The target was a sucrose-phosphatase C-terminal domain-containing protein from a Chloroflexota bacterium.

Target sequence: MNMSERVNREIGELHQFFEDWFLGKLPQTKEAFARFSSHMAEDFHIIPPSGAIISREELINNLWNAHNNTDAEFKIWVENIQVYVRPSFIYATYEEWQRRDGETTVRLSTAIFQEIEGAANQLQWLHVHETWMKP

Starting antibody Fv, numbered sequentially along each chain: VH: QVQLQQPGAELVMPGASVKLSCKASGYTFTSYYMHWVKQRPGEGLEWIGEIFPKKGTTNDNQKFKGKATLTVDKSSSTAYMQLSSLTSEDSAVYYCARSPYGFFFGNYIDYWGQGTSVTVSS VL: DIQMTQSPSSLSASLGGKVTITCKASQDIKNRLAWYQHKPGKGPRLLIHYTSVLQPGIPSRFSGSGSGRDYSFSISNLEPVDIATYYCLQYYSGNTFGAGTKLELK

In silico complex, binder last:
């Protein structure tokens, strides 16, 4: 499986994890949560469209507590993944689509990865930066 | 389209209890926090507490422990606040207000009811 | 228990002018700061959340800034409809309103 295929799979699988987690389709256990937590670098940050800088610690706590938190219609999926391989890191751009309670939103996301042993797809997330995009 | 409907006024006796209602419409009631806020005449806003209807969990301002009890009826999309052992200090306008389950941004209040004016008569 | 100190308690300003209101938290609130407009007989209205994010439909003459413990809110090009009481709210840990600022027209 080439690097582009691994990155596509990692992005898709993690977003499917988020959907399943918010809807309560996964058990609230450290084992199930590890699909997310073991893939985030120690110094991982995400910048959502607001411009907030969210640390790994904050994200882990927020996501753990968000388990099974909605009865509303909710789907999350990704489109138009583009992968760029560099000597010491990989980055990708993609669209993160959400349908929530009858409304559709899309974010244009940039993610930065490095390779690691033992993780699914052998990729670790270093950083994500997002902006709003019109659907 | 989000609406939080509250009765306009309640007149109650000292020492009694009152149960205030807040009927929600235009959104999925169980997926948003419901807050209660107090405002005495001529004074500012004071947060009483919040309830998450899906889980029934509450987070209350310590100042109102024993005074205010928050509940919901999910089938009617209605939040309730019971105020006990009423005194003149409880005479105020009481608002219900909702907040999203804010994953990145926190749980900021985005919509408010019109408020219920509670008068505790002597 | 996070305390919020809002200043000033009241303001008097001219049409077309600019006013600034400040809120200081007793600890770092990680930009979890909202601003509300409150007119008599109505429920409050959300203007800004997360320090600077305008709600849909709120005019761009409203703005917010700050970080850590120190936050500011400004209204430029003041209009008669802006006469109200304004409140900050921290929502980092529990919820705490500032004492409010009553805006009057000169």
């Amino acid at each position: 499986m080439n690097m582009s295929e691994r990155v596509n799979r990692e992005i898709g699988e993690l977003h499917q994890f988020f959907e399943d987690w918010f809807l309560g389709k996964l058990p609230q256990t450290k084992e199930a949560f590890a699909r997310f937590s073991s893939h985030m670098a120690e110094d991982f940050h995400i910048i959502p469209p607001s411009g907030a800088i969210i640390s790994r610690e904050e994200l882990i706590n927020n996501l753990w507590n968000a388990h099974n938190n909605t009865d509303a219609e909710f789907k999350i999926w990704v489109e138009n993944i583009q992968v760029y391989v560099r000597p010491s890191f990989i980055y990708a751009t993609y669209e993160e689509w959400q349908r929530r309670d009858g409304e559709t939103t899309v974010r244009l996301s940039t993610a930065i990865f490095q390779e690691i042993e033992g993780a699914a797809n052998q990729l670790q997330w270093l950083h994500v930066h997002e902006t709003w995009m019109k659907p | 389209q989000v609406q939080l409907q509250q009765p306009g006024a309640e007149l109650v006796m000292p020492g009694a209890s009152v149960k205030l209602s807040c009927k929600a419409s235009g959104y999925t009631f169980t997926s948003y926090y419901m807050h209660w806020v107090k405002q005495r005449p001529g004074e500012g806003l004071e947060w009483i507490g919040e309830i998450f209807p899906k889980k029934g969990t509450t987070n209350d301002n310590q100042k109102f422990k024993g005074k205010a009890t928050l509940t919901v009826d999910k089938s009617s999309s209605t939040a309730y606040m019971q105020l006990s052992s009423l005194t003149s200090e409880d005479s105020a306008v009481y608002y219900c207000a909702r907040s999203p389950y804010g994953f990145f941004f926190g749980n900021y209040i985005d919509y408010w009811g019109q408020g219920t004016s509670v008068t505790v008569s002597s | 228990d996070i305390q919020m100190t809002q200043s000033p308690s009241s303001l008097s300003a001219s049409l077309g002018g600019k006013v600034t209101i400040t809120c200081k938290a007793s600890q770092d609130i990680k930009n979890r700061l909202a601003w509300y407009q409150h007119k008599p007989g109505k429920g409050p209205r959300l203007l800004i959340h997360y320090t600077s994010v305008l709600q849909p439909g709120i005019p761009s003459r409203f703005s917010g800034s700050g970080s850590g413990r120190d936050y500011s809110f400004s209204i430029s090009n003041l209009e008669p409809v802006d006469i109200a009481t304004y409140y900050c709210l921290q929502y980092y840990s529990g919820n705490t309103f500032g004492a409010g600022t009553k805006l009057e027209l000169k």

All structures and outcomes here were computed, and none was measured in a laboratory.

The first design combined VH Phe103Val and Phe104Tyr in CDR-H3. Per the model, binding moved upward relative to the starting antibody. Val103 kept the packing on target Phe22 and Leu63 and the backbone hydrogen bond to Asn62, but gave up Leu59. Tyr104 still lay against target Ile46 and Pro48, and now also reached Ile54 and Leu59 and hydrogen-bonded to Arg107 and Glu130. Tyrosine's hydroxyl plausibly suited this polar edge of a hydrophobic patch, although neither change was tried alone. This design became the parent sequence.

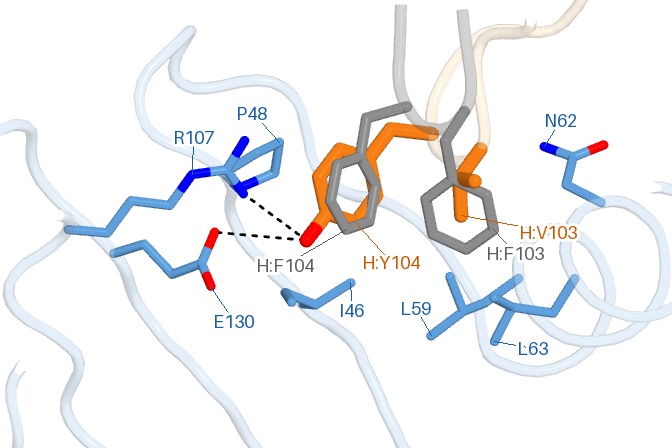
VH Phe103Val and Phe104Tyr beside target Leu59, Leu63, Arg107 and Glu130, with old side chains gray, new ones orange and target residues blue. Each close-up shows one of several predicted models, with close polar atoms joined by dashes; the discussion ignores those that don't recur across predictions.

Following VH Lys55Arg and Tyr101Ile, the complex showed severely impaired predicted binding. In the parent sequence, Lys55 had hydrogen-bonded to the backbone of target His67, while Tyr101 had rested on Asn62, Asn65 and Ala66 and bonded to the Asn62 backbone. The variant could not be placed reliably on the target, so the cause remained unclear. Both changes were dropped.

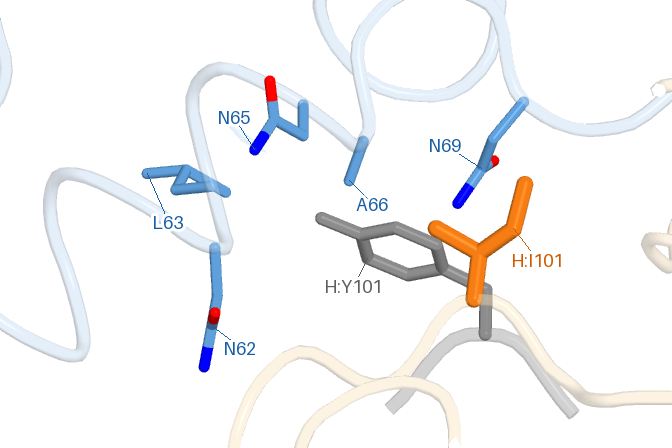
VH Tyr101Ile near target Asn62, Asn65, Ala66 and Asn69.

The VH Thr30Ala and Tyr104Ala variant showed far poorer predicted binding. No dependable binding mode emerged, but alanine could supply neither the hydrogen bond from Thr30 to target Asp71 nor the ring and hydroxyl of Tyr104. Either loss might have mattered, and the parent sequence stood.

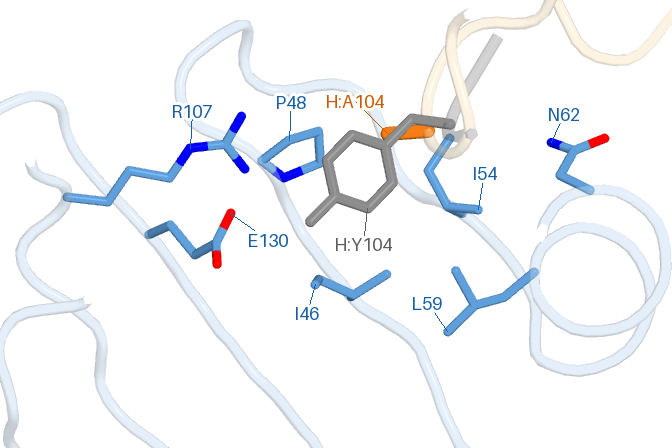
VH Tyr104Ala with target Ile46, Pro48, Arg107 and Glu130.

After VH Thr30Ser, modelled binding moved neither up nor down to any clear degree. Serine preserved the hydrogen bond to target Asp71, suggesting that this CDR-H1 position had little need of threonine's methyl group. The change was not adopted here.

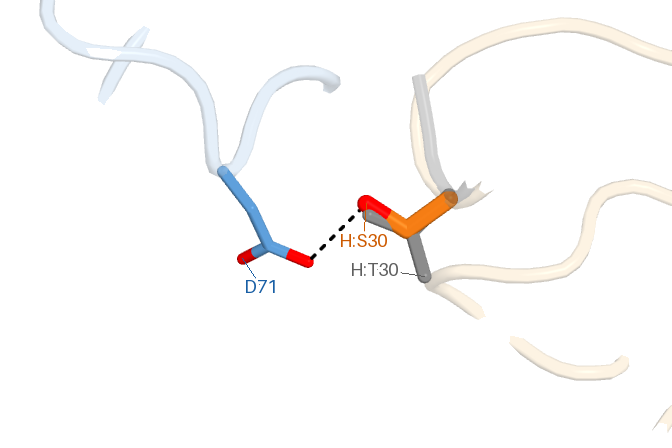
VH Thr30Ser next to target Asp71.

With VH Lys55Arg, Gly102Asp and Tyr104Val, the complex was predicted to bind much more weakly. Its arrangement was too uncertain to yield contacts. Aspartate put a charge where glycine had just grazed target Asn62, valine lacked tyrosine's reach toward Arg107 and Glu130, and arginine altered the group bonding to His67. Their effects could not be separated, and none was kept.

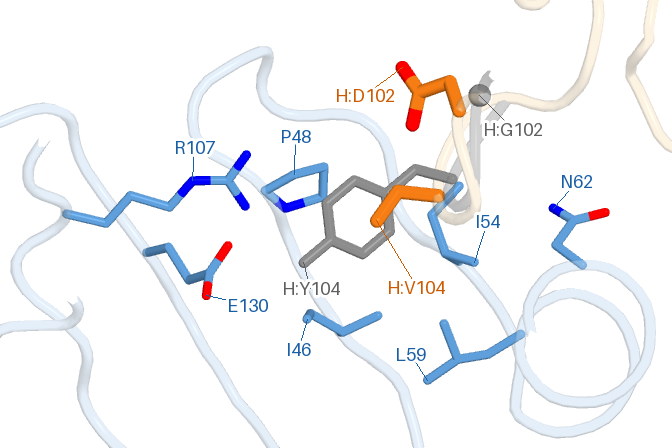
VH Gly102Asp and Tyr104Val near target Ile46, Asn62, Arg107 and Glu130.

The VH Tyr101Gln variant showed poorer computed binding. Glutamine packed on target Asn69, giving up tyrosine's contacts with Asn62, Asn65 and Ala66, including its hydrogen bond. A new contact between VH Phe105 and target Pro48 did not compensate. A broad ring seemed to cover this helix end better than a flexible amide, and tyrosine stayed.

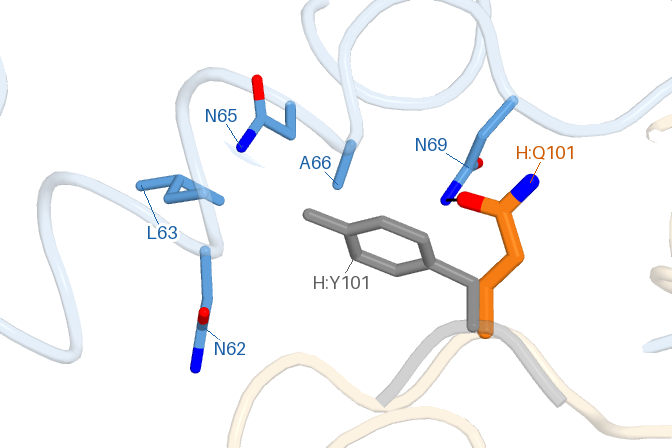
VH Tyr101Gln with target Asn62, Asn65, Ala66 and Asn69.

The next design carried VH Ser31Tyr, Val103Met and Tyr104Ile. Per the model, binding moved sharply downward, and no trustworthy complex was obtained. Ser31 had hydrogen-bonded to target Thr70 and the Asp71 backbone, where a bulky ring might not fit. Methionine lengthened the side chain facing Phe22 and Leu63, and isoleucine removed the hydroxyl serving Arg107 and Glu130. Any of these could have contributed, and all were discarded.

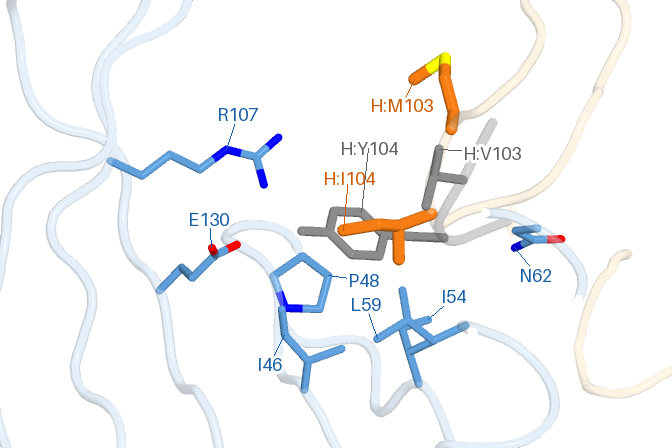
VH Val103Met and Tyr104Ile near target Leu59, Asn62, Arg107 and Glu130.

Following VH Ser31Asn and Val103Ile, the complex showed impaired predicted binding. Asn31 held on to the backbone of target Asp71 but lost Thr70. Ile103 added packing on target Leu59 and Asn62, yet neighboring VH Tyr104 lost its hydrogen bond to Glu130. The larger residue may have nudged that tyrosine, though the loss at Thr70 could equally have been responsible. The parent sequence was retained.

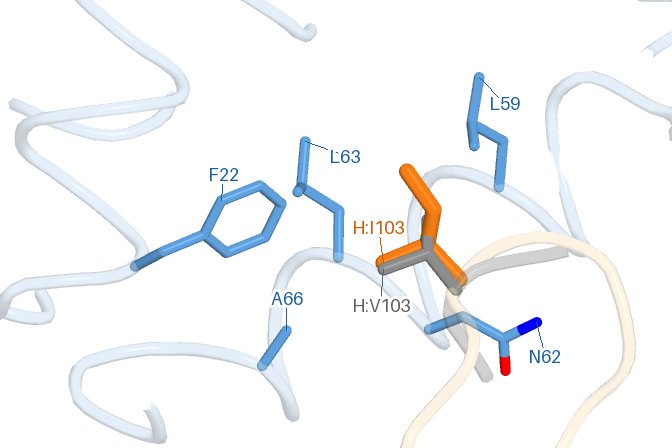
VH Val103Ile among target Phe22, Leu59, Asn62 and Leu63.

The VH Phe52Gln variant showed better predicted binding. In CDR-H2, phenylalanine had leaned on target Asn69, whereas glutamine made no lasting contact. Elsewhere, target Asn62 gained hydrogen bonds from the backbones of VH Gly102 and Tyr104 and from VL Arg32. VH Ser31 lost its bond to the Asp71 backbone, and VL Val53 left target Ser50. The benefit therefore appeared indirect, perhaps because removing the ring let CDR-H3 settle against the helix. This became the parent sequence.

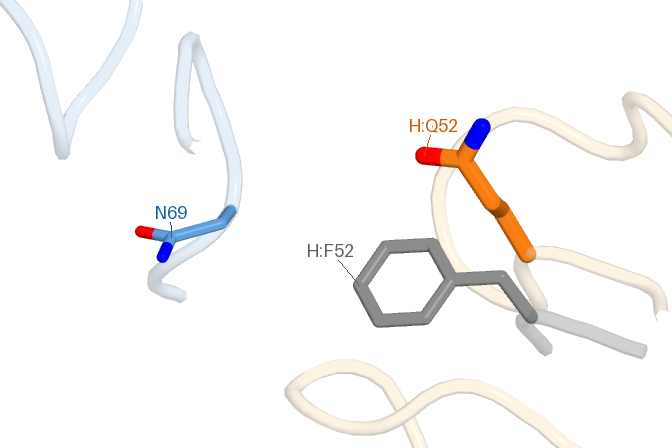
VH Phe52Gln beside target Asn69.

After VH Tyr101Ile alone, modelled binding moved downward. Isoleucine touched target Ala66 and Asn69, just as tyrosine did in this parent sequence, so the local contacts did not explain the result. Farther away, VH Ser31 regained the Asp71 backbone, but hydrogen bonds were lost from VH Tyr104 and VL Arg32 to target Asn62, and from VL Tyr50 to Glu58. The ring may have helped position its neighbors, and it was retained.

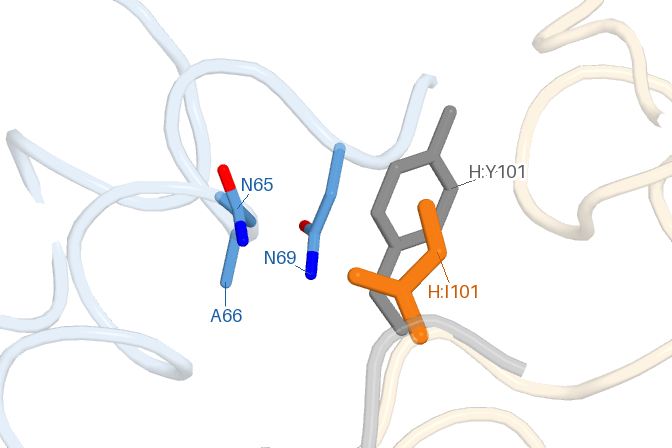
VH Tyr101Ile with target Asn65, Ala66 and Asn69.

Following VH Thr30Ser with VL Lys30Ser and Asn95Phe, the complex showed improved predicted binding. VH Ser30 bonded to and packed on target Asp71 as threonine had. VL Lys30 had only brushed target Glu57 and Glu58, its replacement brushed Glu58, and VL position 95 made no persistent contact before or after. These contacts offered no explanation. Since VH Thr30Ser had earlier been neutral, the VL changes were the likelier source. All three entered the parent sequence.

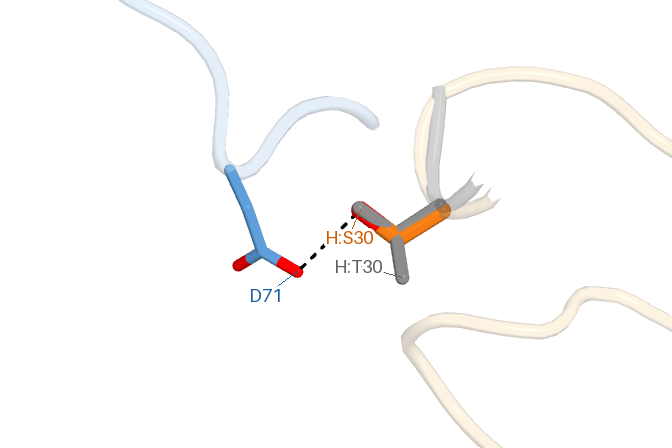
VH Thr30Ser facing target Asp71.

The design with VH Gly102Ala, VH Tyr104Gln and VL Tyr50Glu showed far poorer predicted binding. The antibody shifted on the target, and VH positions 102 to 104 lost their backbone bonds to Asn62. Gln104 merely skimmed target Gln98 and Arg107, leaving the hydrophobic patch. VL Tyr50 had packed on target Ala52, Ile54 and Glu58 and hydrogen-bonded to Glu58; glutamate, possibly repelled by that acid, bonded to Ser50 instead. New CDR-H1 contacts with target Asp71 and Ala72 did not offset the losses, and the design was set aside.

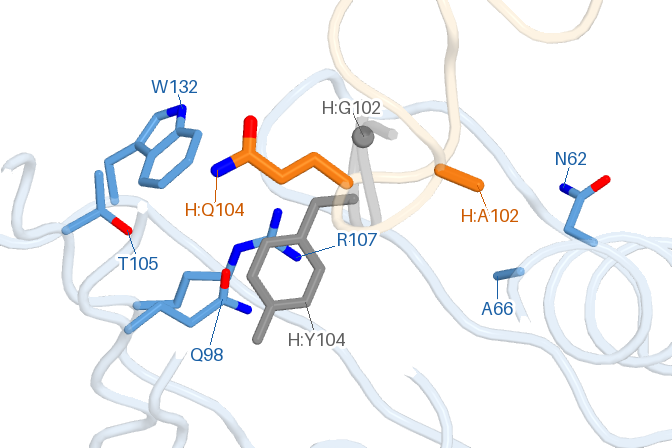
VH Gly102Ala and Tyr104Gln near target Asn62, Gln98 and Arg107, with the earlier antibody overlaid on the new pose.

With VH Tyr101Gln, VH Gly102His and VL Ser93Asp, binding moved downward in the model. Gln101 traded target Asn69 for Asn65 while keeping Ala66, His102 lost glycine's backbone bond to Asn62, and VH Phe105 came off Ser50. VL position 93 had no stable contact either way. Glutamine had already been unfavorable alone, so histidine's share was uncertain. None was carried forward.

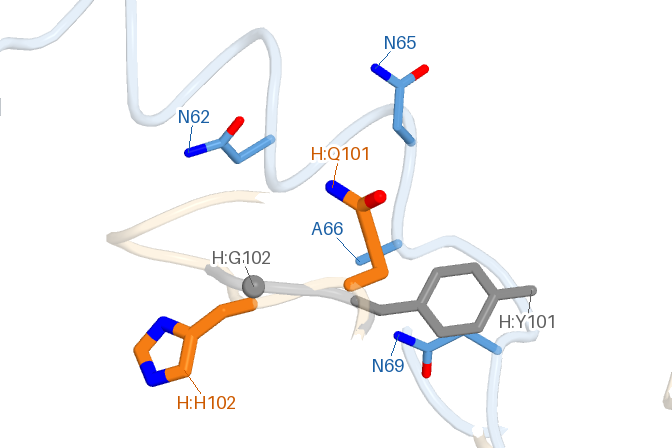
VH Tyr101Gln and Gly102His near target Asn62, Asn65, Ala66 and Asn69.

Following VH Gly102His and Phe105Tyr, the complex showed impaired computed binding. Histidine again forfeited the bond to target Asn62, and VH Tyr101 lost Ala66. Phe105 had packed on target Ser50, Ala52 and Ile54; tyrosine kept Ile54, reached Pro48 and hydrogen-bonded to Ser50. VH Ser31 and VL Val53 recovered their earlier contacts. The recurring loss at Asn62 suggested that position 102 had little room for a side chain, though Phe105Tyr was never isolated. Neither change was kept.

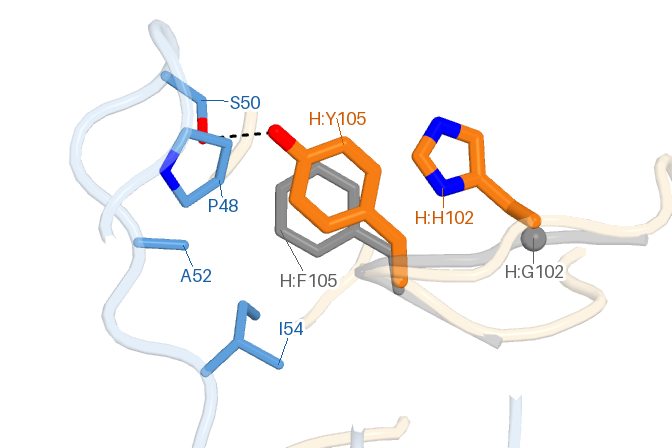
VH Gly102His and Phe105Tyr with target Pro48, Ser50, Ala52 and Ile54.

The best design overall carried VH Thr30Ser, Phe52Gln, Phe103Val and Phe104Tyr, with VL Lys30Ser and Asn95Phe. It was predicted to bind far better than the starting antibody, with moderate confidence in the modelled interface.

Final sequence: VH: QVQLQQPGAELVMPGASVKLSCKASGYTFSSYYMHWVKQRPGEGLEWIGEIQPKKGTTNDNQKFKGKATLTVDKSSSTAYMQLSSLTSEDSAVYYCARSPYGVYFGNYIDYWGQGTSVTVSS VL: DIQMTQSPSSLSASLGGKVTITCKASQDISNRLAWYQHKPGKGPRLLIHYTSVLQPGIPSRFSGSGSGRDYSFSISNLEPVDIATYYCLQYYSGFTFGAGTKLELK

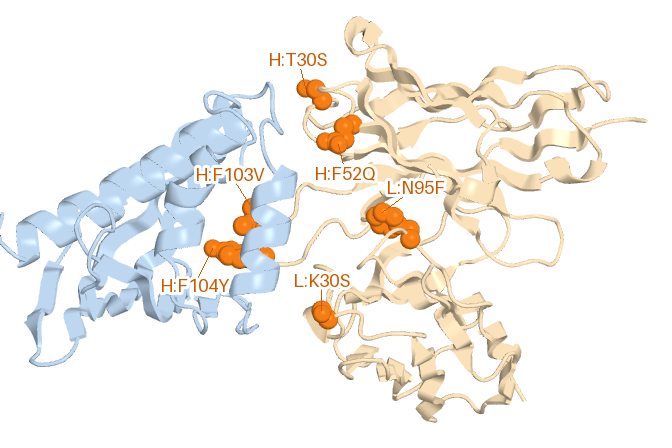
The final complex, with the target pale blue, the antibody pale orange and side chains differing from the start shown as orange spheres.

Against this target, the predictions favored a CDR-H3 with its backbone bonded to target Asn62, an aromatic ring at VH 101, glycine at 102 and a compact hydrophobic residue at 103 against target Phe22 and Leu63. They favored tyrosine at VH 104, covering target Ile46, Pro48, Ile54 and Leu59 while bonding to Arg107 and Glu130. Around this core, the favored design had small hydroxyl residues at VH 30 and 31 for target Asp71 and Thr70, and glutamine rather than phenylalanine at VH 52. It retained VH Lys54 and VL Arg32 in salt bridges with target Asp71 and Glu58, VH Lys55 at the His67 backbone, and the rings of VH Phe105 and VL Tyr50 over target Ala52 and Ile54.

The predictions argued most directly against replacing VH Tyr101 with glutamine or isoleucine. Designs that replaced VH Tyr104, added a side chain at 102, enlarged 31 or 103, or put arginine at VH 55 or an acid at VL 50 also fared worse, although those changes were only seen in combinations.